Antibody side chains at the interface with a Streptomyces PASTA domain-containing protein

The target, a PASTA domain-containing protein from Streptomyces: MRKGPILTLATVIALLALSQHAGKQTAELPDLHGMTLRRAQLTAREAGFRQLAGEDALGRHRVPLAGTHWTVCSQQPPPARHGITTLVTVRVVKTNERCPNPLTVGR

The starting antibody Fv: VH: QVQLVQSGAEVKKPGASVKVSCKAFGYTFNDYPMHWVRQAPGQGLEWVGWIFDSGGPTNYAQKFQGRVTMTRDTSISTAYMELSRLRSDDTAVYYCAREVFFDGRDYAMDYWGQGTMVTVSS VL: DIQMTQSPSSVSASVGDRVTIACRASQSIGNDLNWYQQRPGKAPQLLIYAASNLHSGVPSRFSGSGSGTDFTLTINSLQPEDFATYYCQQNIDLPYTFGGGTKLEIK

In silico complex, binder last:
């Protein structure tokens, strides 16, 4: 005699419907490395992501306005499928600055 | 009132260098990028590069890499563009243009210098 | 690099006419498109930034529209001072690139 929770047909149908809905709420996040911040924002929006934030990769706490003058060094999350409500964060430098080496201290 | 005043026309031989100046008036020079745009006779506009801080390779269009250097002297509110190893197809009017920030997001070149004609001929 | 294509390359029109000028980007630029006017023998002047915003002092007979890859500049009642060459320019990516220009001539 079964004593644990039992998945009914209605529960299985509901789980399948939620899975289909969840699938429609994901998108492929492109590789944004090397783009201007303006291009990265547009690229992420066109891919279906709702939010992208830029942060100063050199740890100087500069606000990266005027995104064409900033270049993406790295992103989180990495390029892959993610939920469209995922906050995409890019670390940026001014276009004439060098991105920090991932193996050394420098943000 | 914002104004950009450029140095006078130059005539150069192929292989020489030219340095064009652009002196700014009427605004805080350090707060705005300076762009350089050229226009060959009877042709359209071509972006050469920009400077805001120190120049570097990413400040220039690829076709000018290794031949162009952009600098500025903030003590006299003056930007410079130096183009070396000149060729006849470098003959153009060279403009400096200030880029300004609108509405927290948008950029455009709102004030331009009068242009400097550089003629390269043998 | 983003190629910007303007059409037509020239247009003849009379004072009072309505003129439209098209600009197409080789890839999406969002609304990061500027329009410049260049009168003969003069430096370019900013007309419109961010596809549709009139620069200070630009007459209301000028308007811009479009997003993505297709943009238009419209002059609704052509005046004698409007005979000039018009350039579109993208500023989402470096290098900045311009359209080939549209020369507006008096008929």
């Amino acid at each position: 005699m079964r004593k644990g929770p039992i998945l009914t047909l209605a529960t299985v149908i509901a789980l399948l419907a939620l899975s289909q809905h969840a699938g429609k709420q994901t998108a492929e996040l492109p590789d944004l490395h090397g783009m201007t911040l303006r291009r990265a924002q547009l690229t992420a929006r066109e891919a279906g992501f709702r939010q992208l934030a830029g942060e100063d990769a050199l740890g100087r706490h500069r606000v990266p306005l005027a995104g064409t003058h900033w270049t993406v060094c790295s992103q989180q999350p990495p390029p892959a499928r993610h939920g469209i409500t995922t906050l995409v964060t890019v670390r940026v430098v001014k276009t004439n600055e060098r991105c920090p080496n991932p193996l050394t201290v420098g943000r | 009132q914002v104004q950009l005043v450029q140095s006078g026309a130059e005539v150069k031989k192929p292989g020489a260098s030219v340095k064009v100046s652009c002196k700014a008036f009427g605004y805080t020079f350090n707060d705005y990028p300076m762009h350089w745009v050229r226009q060959a006779p009877g042709q359209g506009l071509e972006w050469v590069g920009w400077i805001f801080d120190s120049g570097g390779p990413t400040n220039y269009a690829q076709k000018f890499q290794g031949r162009v250097t952009m600098t500025r002297d903030t003590s006299i509110s003056t930007a410079y563009m130096e183009l070396s190893r000149l060729r006849s197809d470098d003959t153009a009017v060279y403009y400096c243009a200030r880029e300004v920030f609108f509405d927290g997001r948008d950029y455009a070149m709102d004030y331009w210098g009068q242009g400097t004609m550089v003629t390269v001929s043998s | 690099d983003i190629q910007m294509t303007q059409s037509p390359s020239s247009v003849s029109a009379s004072v009072g006419d309505r003129v439209t000028i098209a600009c197409r980007a080789s890839q999406s630029i969002g609304n990061d498109l500027n329009w410049y006017q260049q009168r003969p023998g003069k430096a370019p002047q900013l007309l419109i930034y961010a596809a549709s915003n009139l620069h200070s002092g630009v007459p209301s007979r000028f308007s811009g529209s479009g997003s993505g890859t297709d943009f238009t500049l419209t002059i609704n009642s052509l005046q004698p001072e409007d005979f000039a060459t018009y350039y579109c320019q993208q500023n989402i990516d470096l290098p900045y690139t311009f359209g080939g220009g549209t020369k507006l001539e008096i008929k």

The site includes the target's helical residues Arg38, Arg39, Leu42, Glu46, Thr68 and His69, its strand residue Lys94, and loop residues such as Thr36, Leu65, Ala66 and Thr95. Antibody residues are marked VH or VL, and unmarked residues belong to the target. Numbering runs sequentially along each chain. All structures and binding changes described here are computed predictions, not experimental observations.

Each candidate is made from, and compared with, the baseline: the best design up to that point.

1. VH Phe52, in CDR-H2, only grazes Lys94. Does changing VH Phe52 to Asp reduce the predicted affinity? Result: No, it raises it greatly, and this candidate becomes the baseline. The Asp packs against Lys94, forms a salt bridge with it and hydrogen-bonds to His69, while VH Pro57 also settles against Lys94. A carboxylate probably suits these polar neighbors much better than a nonpolar ring does.

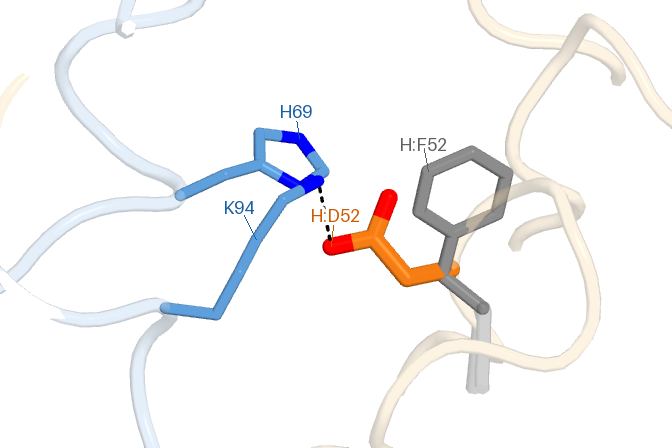
VH Phe52 to Asp beside His69 and Lys94, with the old side chain gray, the new one orange and the target residues blue. Dashes in these pictures mark polar contacts in a single prediction; the text goes by what most predictions agree on, which may be fewer bonds.

2. VH Tyr107, in CDR-H3, rests against Ala66 and Thr68 and hydrogen-bonds to Thr68. What is the expected effect of VH Tyr107 to Phe? Result: It is expected to diminish binding, so the baseline stands. The Phe packs against Thr68 and His69 but has no hydroxyl, and the missing hydrogen bond is a likely cause. Nearby, VH Pro33 loses its packing with His69 and VH Asp52 its hydrogen bond there, although VL Tyr96 gains contacts with Thr68 and His69.

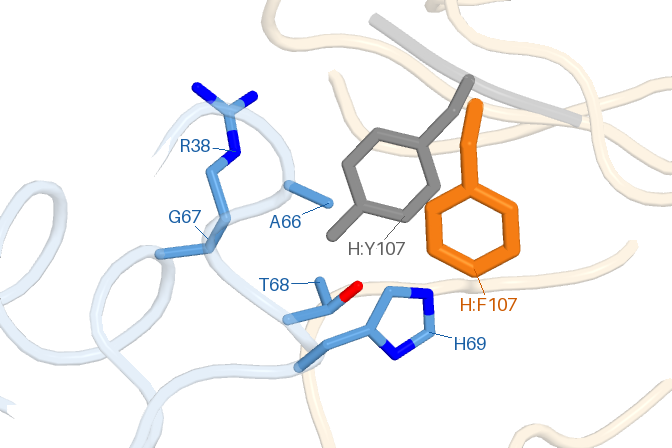
VH Tyr107 to Phe, shown with Arg38, Ala66, Gly67, Thr68 and His69.

3. VL Ile92, in CDR-L3, lies against Arg38, Arg39 and Leu42 and makes a backbone hydrogen bond to Thr36. Would VL Ile92 to Leu help or hurt the interaction? Result: It is predicted to hurt badly, and Ile stays. The Leu touches the same helical residues, and VL Gln27 gains a hydrogen bond to Arg39, but the Thr36 bond and the contact of VH Phe101 with Leu65 disappear. Ile branches closer to the backbone than Leu, and that shape may fit this helix better.

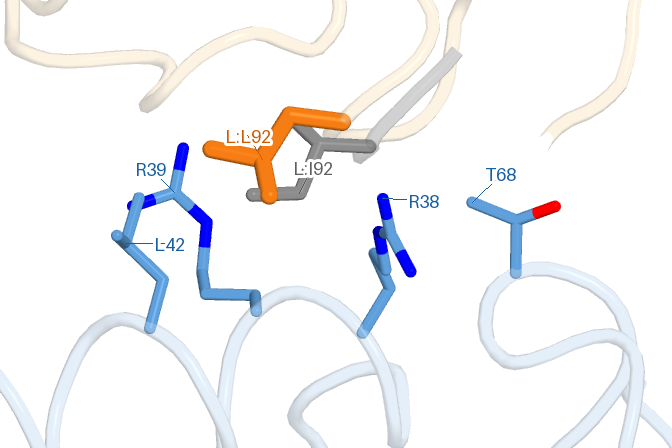
VL Ile92 to Leu, shown with Arg38, Arg39, Leu42 and Thr68.

4. VH Phe101, in CDR-H3, leans on Leu65. Does VH Phe101 to Tyr lower the modelled affinity? Result: No, it raises it, and the replacement is carried forward. The Tyr packs against Ala66 instead. Its ring may sit more comfortably on this nonpolar loop, but no hydrogen bond to the target appears for the hydroxyl, so the contacts do not fully explain the gain.

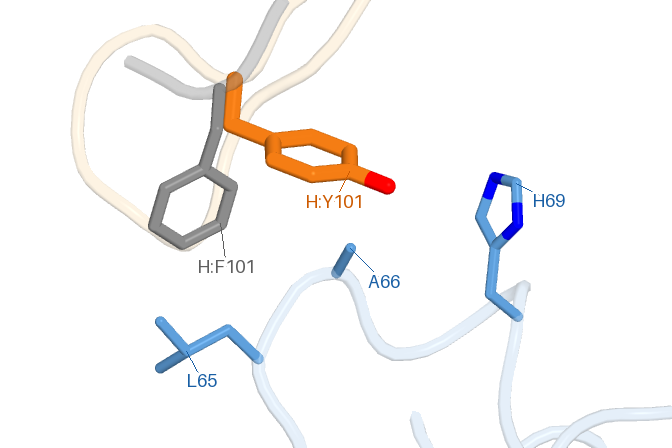
VH Phe101 to Tyr, shown with Leu65, Ala66 and His69.

5. VL Asp32, in CDR-L1, packs against Arg38 and forms a salt bridge with it. How is VL Asp32 to Glu expected to affect binding? Result: It is expected to diminish binding sharply, and the baseline keeps Asp. The Glu retains both interactions with Arg38. Elsewhere, VH Asp53 loses its salt bridge to Lys94 and VL Leu94 leaves Thr95, while VH Asn59, VH Arg105 and VH Tyr107 gain contacts with Thr95, Arg38 and Leu65, respectively. Making room for the longer side chain may shift the antibody unfavorably across the site.

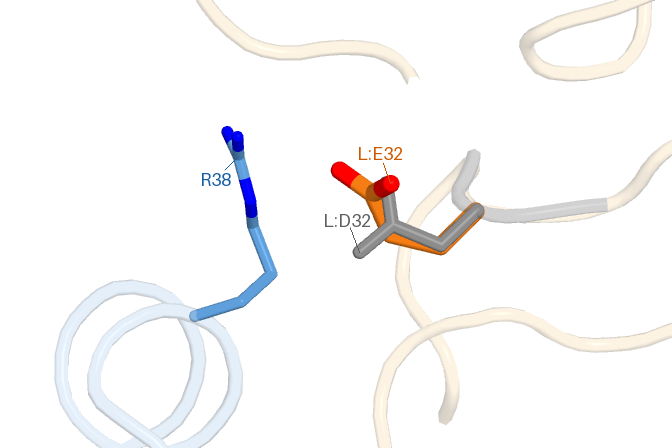
VL Asp32 to Glu, shown with Arg38.

6. VH Tyr107 packs against Ala66 and Thr68, and now hydrogen-bonds to both the side chain and the backbone of Thr68. Would VH Tyr107 to His help or hurt? Result: Neither, really, in the prediction, so Tyr remains. The His gives up the packing but keeps a hydrogen bond to Thr68, and VH Arg105 moves from near Arg38 onto Leu65. Taken with the Phe candidate, this suggests that a polar group able to bond to Thr68 matters more here than ring packing.

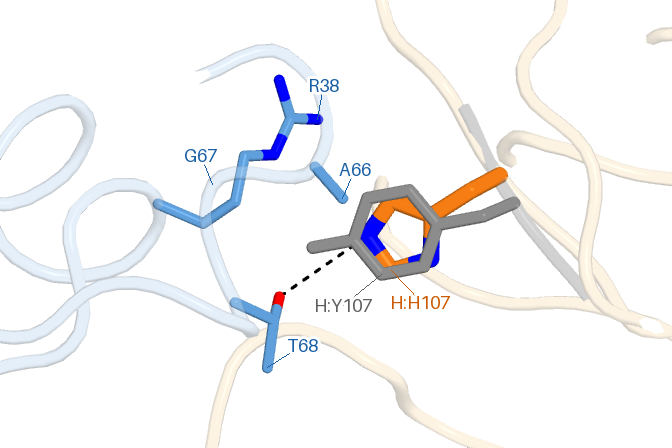
VH Tyr107 to His, shown with Arg38, Ala66, Gly67 and Thr68.

7. VH Arg105, in CDR-H3, holds its positive charge close to that of Arg38. Does VH Arg105 to Trp reduce the predicted affinity? Result: No, it leaves it about as it is, and the baseline is unchanged. The Trp removes the charge conflict, lies against Leu65 and makes a backbone hydrogen bond to Arg38. Since these apparent gains bring no clear benefit, the side chain at this position probably contributes little.

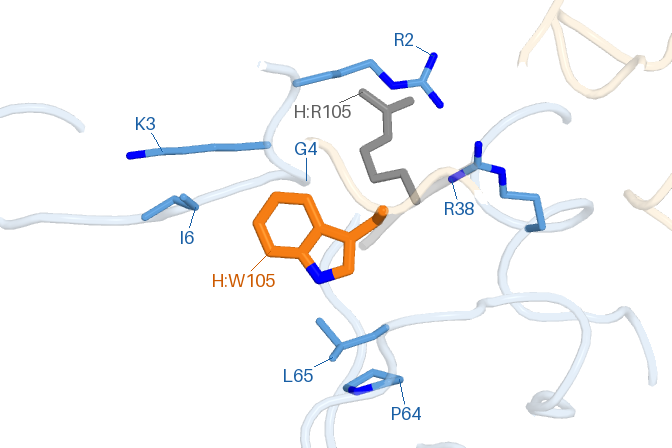
VH Arg105 to Trp, shown with target residues including Arg38, Pro64 and Leu65.

8. VH Asp52 packs against and hydrogen-bonds to His69, and forms a salt bridge with Lys94. What effect is expected from VH Asp52 to Glu? Result: Essentially no effect on binding is expected, and Asp is retained. The Glu reproduces these contacts, though neighboring VH Asp53 loses its own bridge to Lys94. Unlike VL position 32, this position seems to accept a carboxylate of either length.

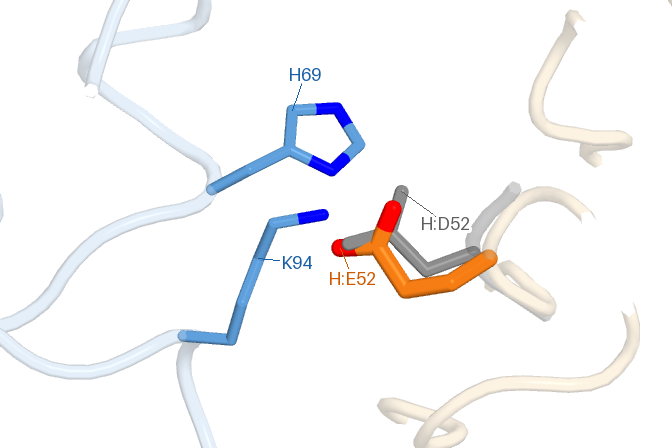
VH Asp52 to Glu, shown with His69 and Lys94.

9. VH Gly55, in CDR-H2, has no lasting contact with the target. Would VH Gly55 to Asp help or hurt the interaction? Result: It is predicted to help, and this candidate becomes the baseline. The Asp only brushes Arg62 and Glu97, while VH Glu99 gains packing against His69 and the charge of VH Arg105 no longer crowds Arg38. Longer-range attraction to Arg62 may contribute, but such faint direct contact leaves the reason uncertain.

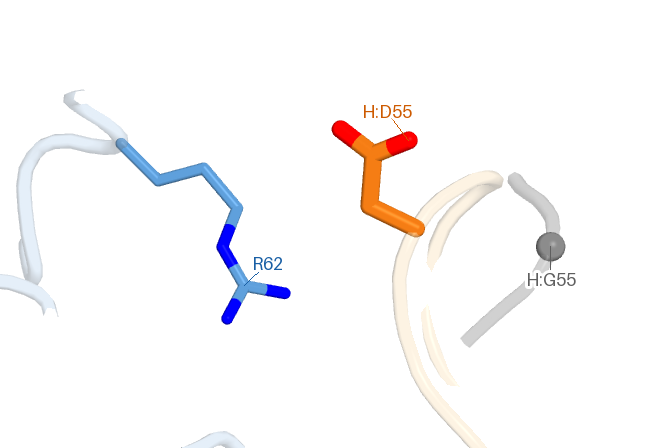
VH Gly55 to Asp, shown with Arg62.

10. VL Ser28, in CDR-L1, hydrogen-bonds to Glu46 and, through its backbone, to Arg39. Does VL Ser28 to Tyr reduce the computed affinity? Result: Yes, by a wide margin, so Ser stays. The Tyr keeps the backbone bond and lies against Leu42 and Glu46, but the hydrogen bond to Glu46 is gone. The ring probably carries its hydroxyl too far out to stand in for that of Ser, and the added packing does not appear to compensate.

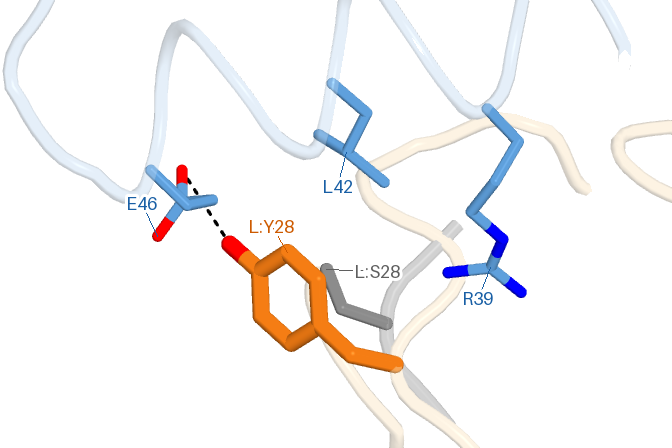
VL Ser28 to Tyr, shown with Arg39, Leu42 and Glu46.

11. VL Ile92 still contacts Thr36, Arg38, Arg39 and Leu42 in a baseline that now includes VH Tyr101 and VH Asp55. What is the expected effect of VL Ile92 to Leu in this setting? Result: It is again expected to diminish binding greatly, and is not kept. This time both the packing and the Thr36 bond survive, while VL Gln27 bonds to Arg39 and VL Leu94 loses touch with Thr95. Loss of the Thr36 bond therefore cannot explain both outcomes. Side-chain shape is the likelier cause, though the contacts do not establish it.

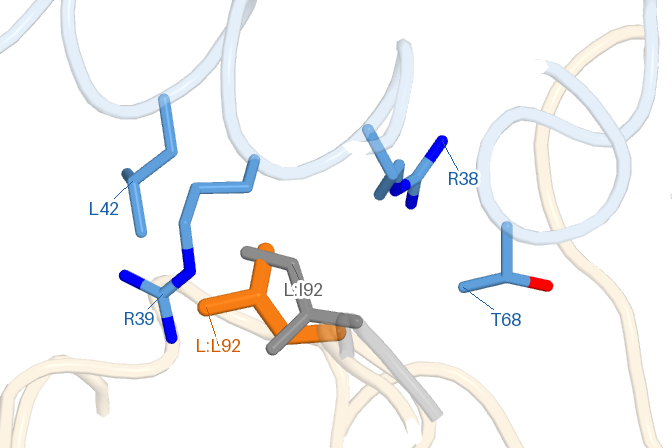
VL Ile92 to Leu, shown with Arg38, Arg39, Leu42 and Thr68.

12. VH Pro33, in CDR-H1, sits against His69. Would VH Pro33 to Arg help or hurt? Result: It hurts the predicted interaction severely, and Pro remains. The Arg packs against His69 and hydrogen-bonds to it and to Thr68, and new bonds link VH Ser54 to Lys94 and VL Tyr96 to Thr68. However, VH Asp52 loses its hydrogen bond and packing with His69, and VH Glu99 loses its packing there. The long, positive side chain seems to disturb an acidic arrangement worth more than the bonds it adds.

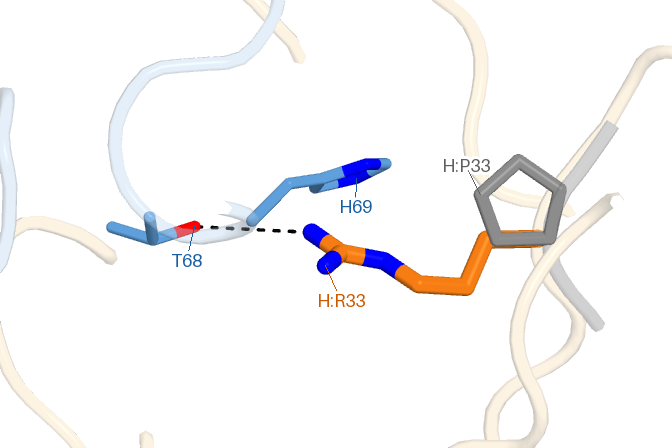
VH Pro33 to Arg, shown with Thr68 and His69.

13. VH Arg105 now makes a backbone hydrogen bond to Arg38. Does VH Arg105 to Gly weaken the predicted binding? Result: No, it leaves it much the same, and the baseline keeps Arg. The Gly has only glancing contact with Arg38 and Leu65. With Arg, Trp and Gly faring alike, neither size nor charge appears important here.

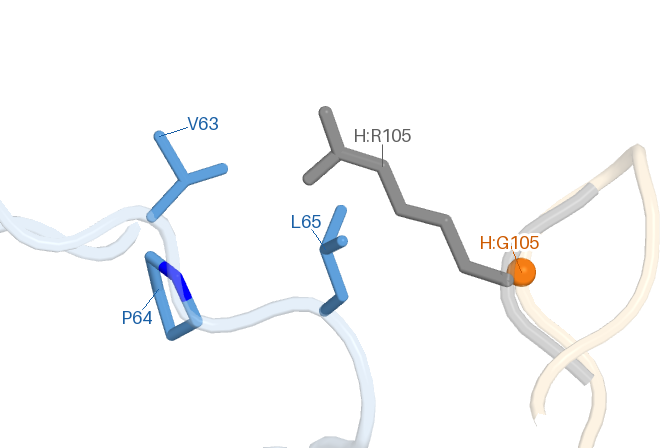
VH Arg105 to Gly, shown with Val63, Pro64 and Leu65.

14. VL Ser28 retains its hydrogen bonds to Arg39 and Glu46. What is VL Ser28 to Asp expected to do? Result: It is expected to diminish binding, and the baseline holds. The backbone bond to Arg39 persists, but a negative charge now sits beside Glu46. As with Tyr, losing the hydrogen bond to Glu46 is the probable cost, here accompanied by repulsion.

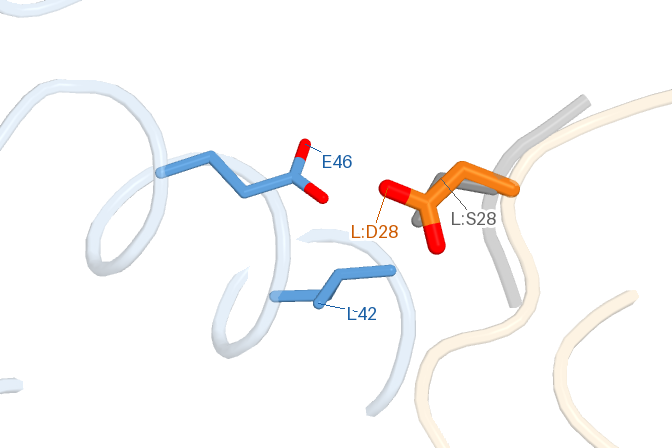
VL Ser28 to Asp, shown with Leu42 and Glu46.

15. VL Gly30, in CDR-L1, just reaches Leu42. Would VL Gly30 to Val help or hurt the interaction? Result: It is predicted to hurt greatly, so Gly stays. The Val packs against Leu42 and VL Ile92 gains a backbone hydrogen bond to Thr68, but VL Ser28 loses its bonds to Arg39 and Glu46, and VH Asp106 its salt bridge to Arg38. The branched side chain may push the loop off the helix, or prevent a backbone shape that Gly allows.

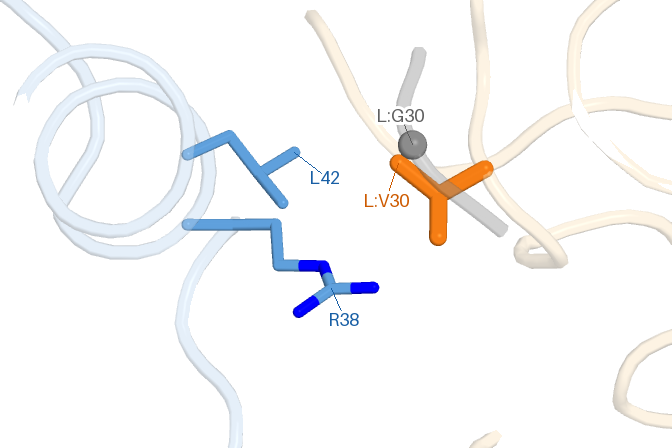
VL Gly30 to Val, shown with Arg38 and Leu42.

The best design overall is candidate 9, which combines VH Phe52 to Asp, VH Phe101 to Tyr and VH Gly55 to Asp. It is predicted to bind far better than the starting antibody, and its interface is modelled with confidence.

Its sequence: VH: QVQLVQSGAEVKKPGASVKVSCKAFGYTFNDYPMHWVRQAPGQGLEWVGWIDDSDGPTNYAQKFQGRVTMTRDTSISTAYMELSRLRSDDTAVYYCAREVYFDGRDYAMDYWGQGTMVTVSS VL: DIQMTQSPSSVSASVGDRVTIACRASQSIGNDLNWYQQRPGKAPQLLIYAASNLHSGVPSRFSGSGSGTDFTLTINSLQPEDFATYYCQQNIDLPYTFGGGTKLEIK

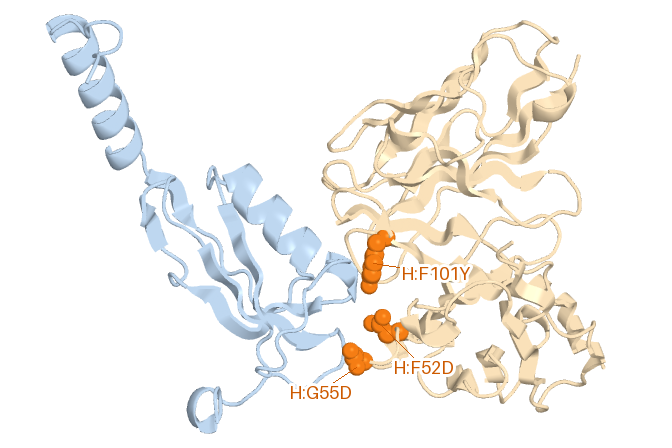
The whole final complex, with the target pale blue, the antibody pale orange and the side chains that differ from the start as orange spheres.

On the VH side, the predictions favor an acidic surface facing His69 and Lys94. The largest gain comes from a carboxylate at VH position 52, where Asp and Glu serve about equally, alongside VH Asp53 and VH Glu99, whose roles rest on contacts alone. Asp is also preferred to Gly at VH position 55, and Tyr to Phe at VH position 101, over Leu65 and Ala66. VH position 107 does best with a hydrogen-bonding partner for Thr68, such as Tyr or His, while VH position 105 tolerates very different side chains.

On the VL side, the predictions favor a close fit to the helical surface from Arg38 to Glu46: a small hydroxyl at VL Ser28, no side chain at VL Gly30, a short acid at VL Asp32 and a beta-branched nonpolar residue at VL Ile92. They argue against added bulk at these CDR-L1 positions, a negative charge beside Glu46, and a long basic residue in place of VH Pro33. Even conservative replacements can be costly in the model, and new contacts often fail to make up for disturbing the polar ones already present.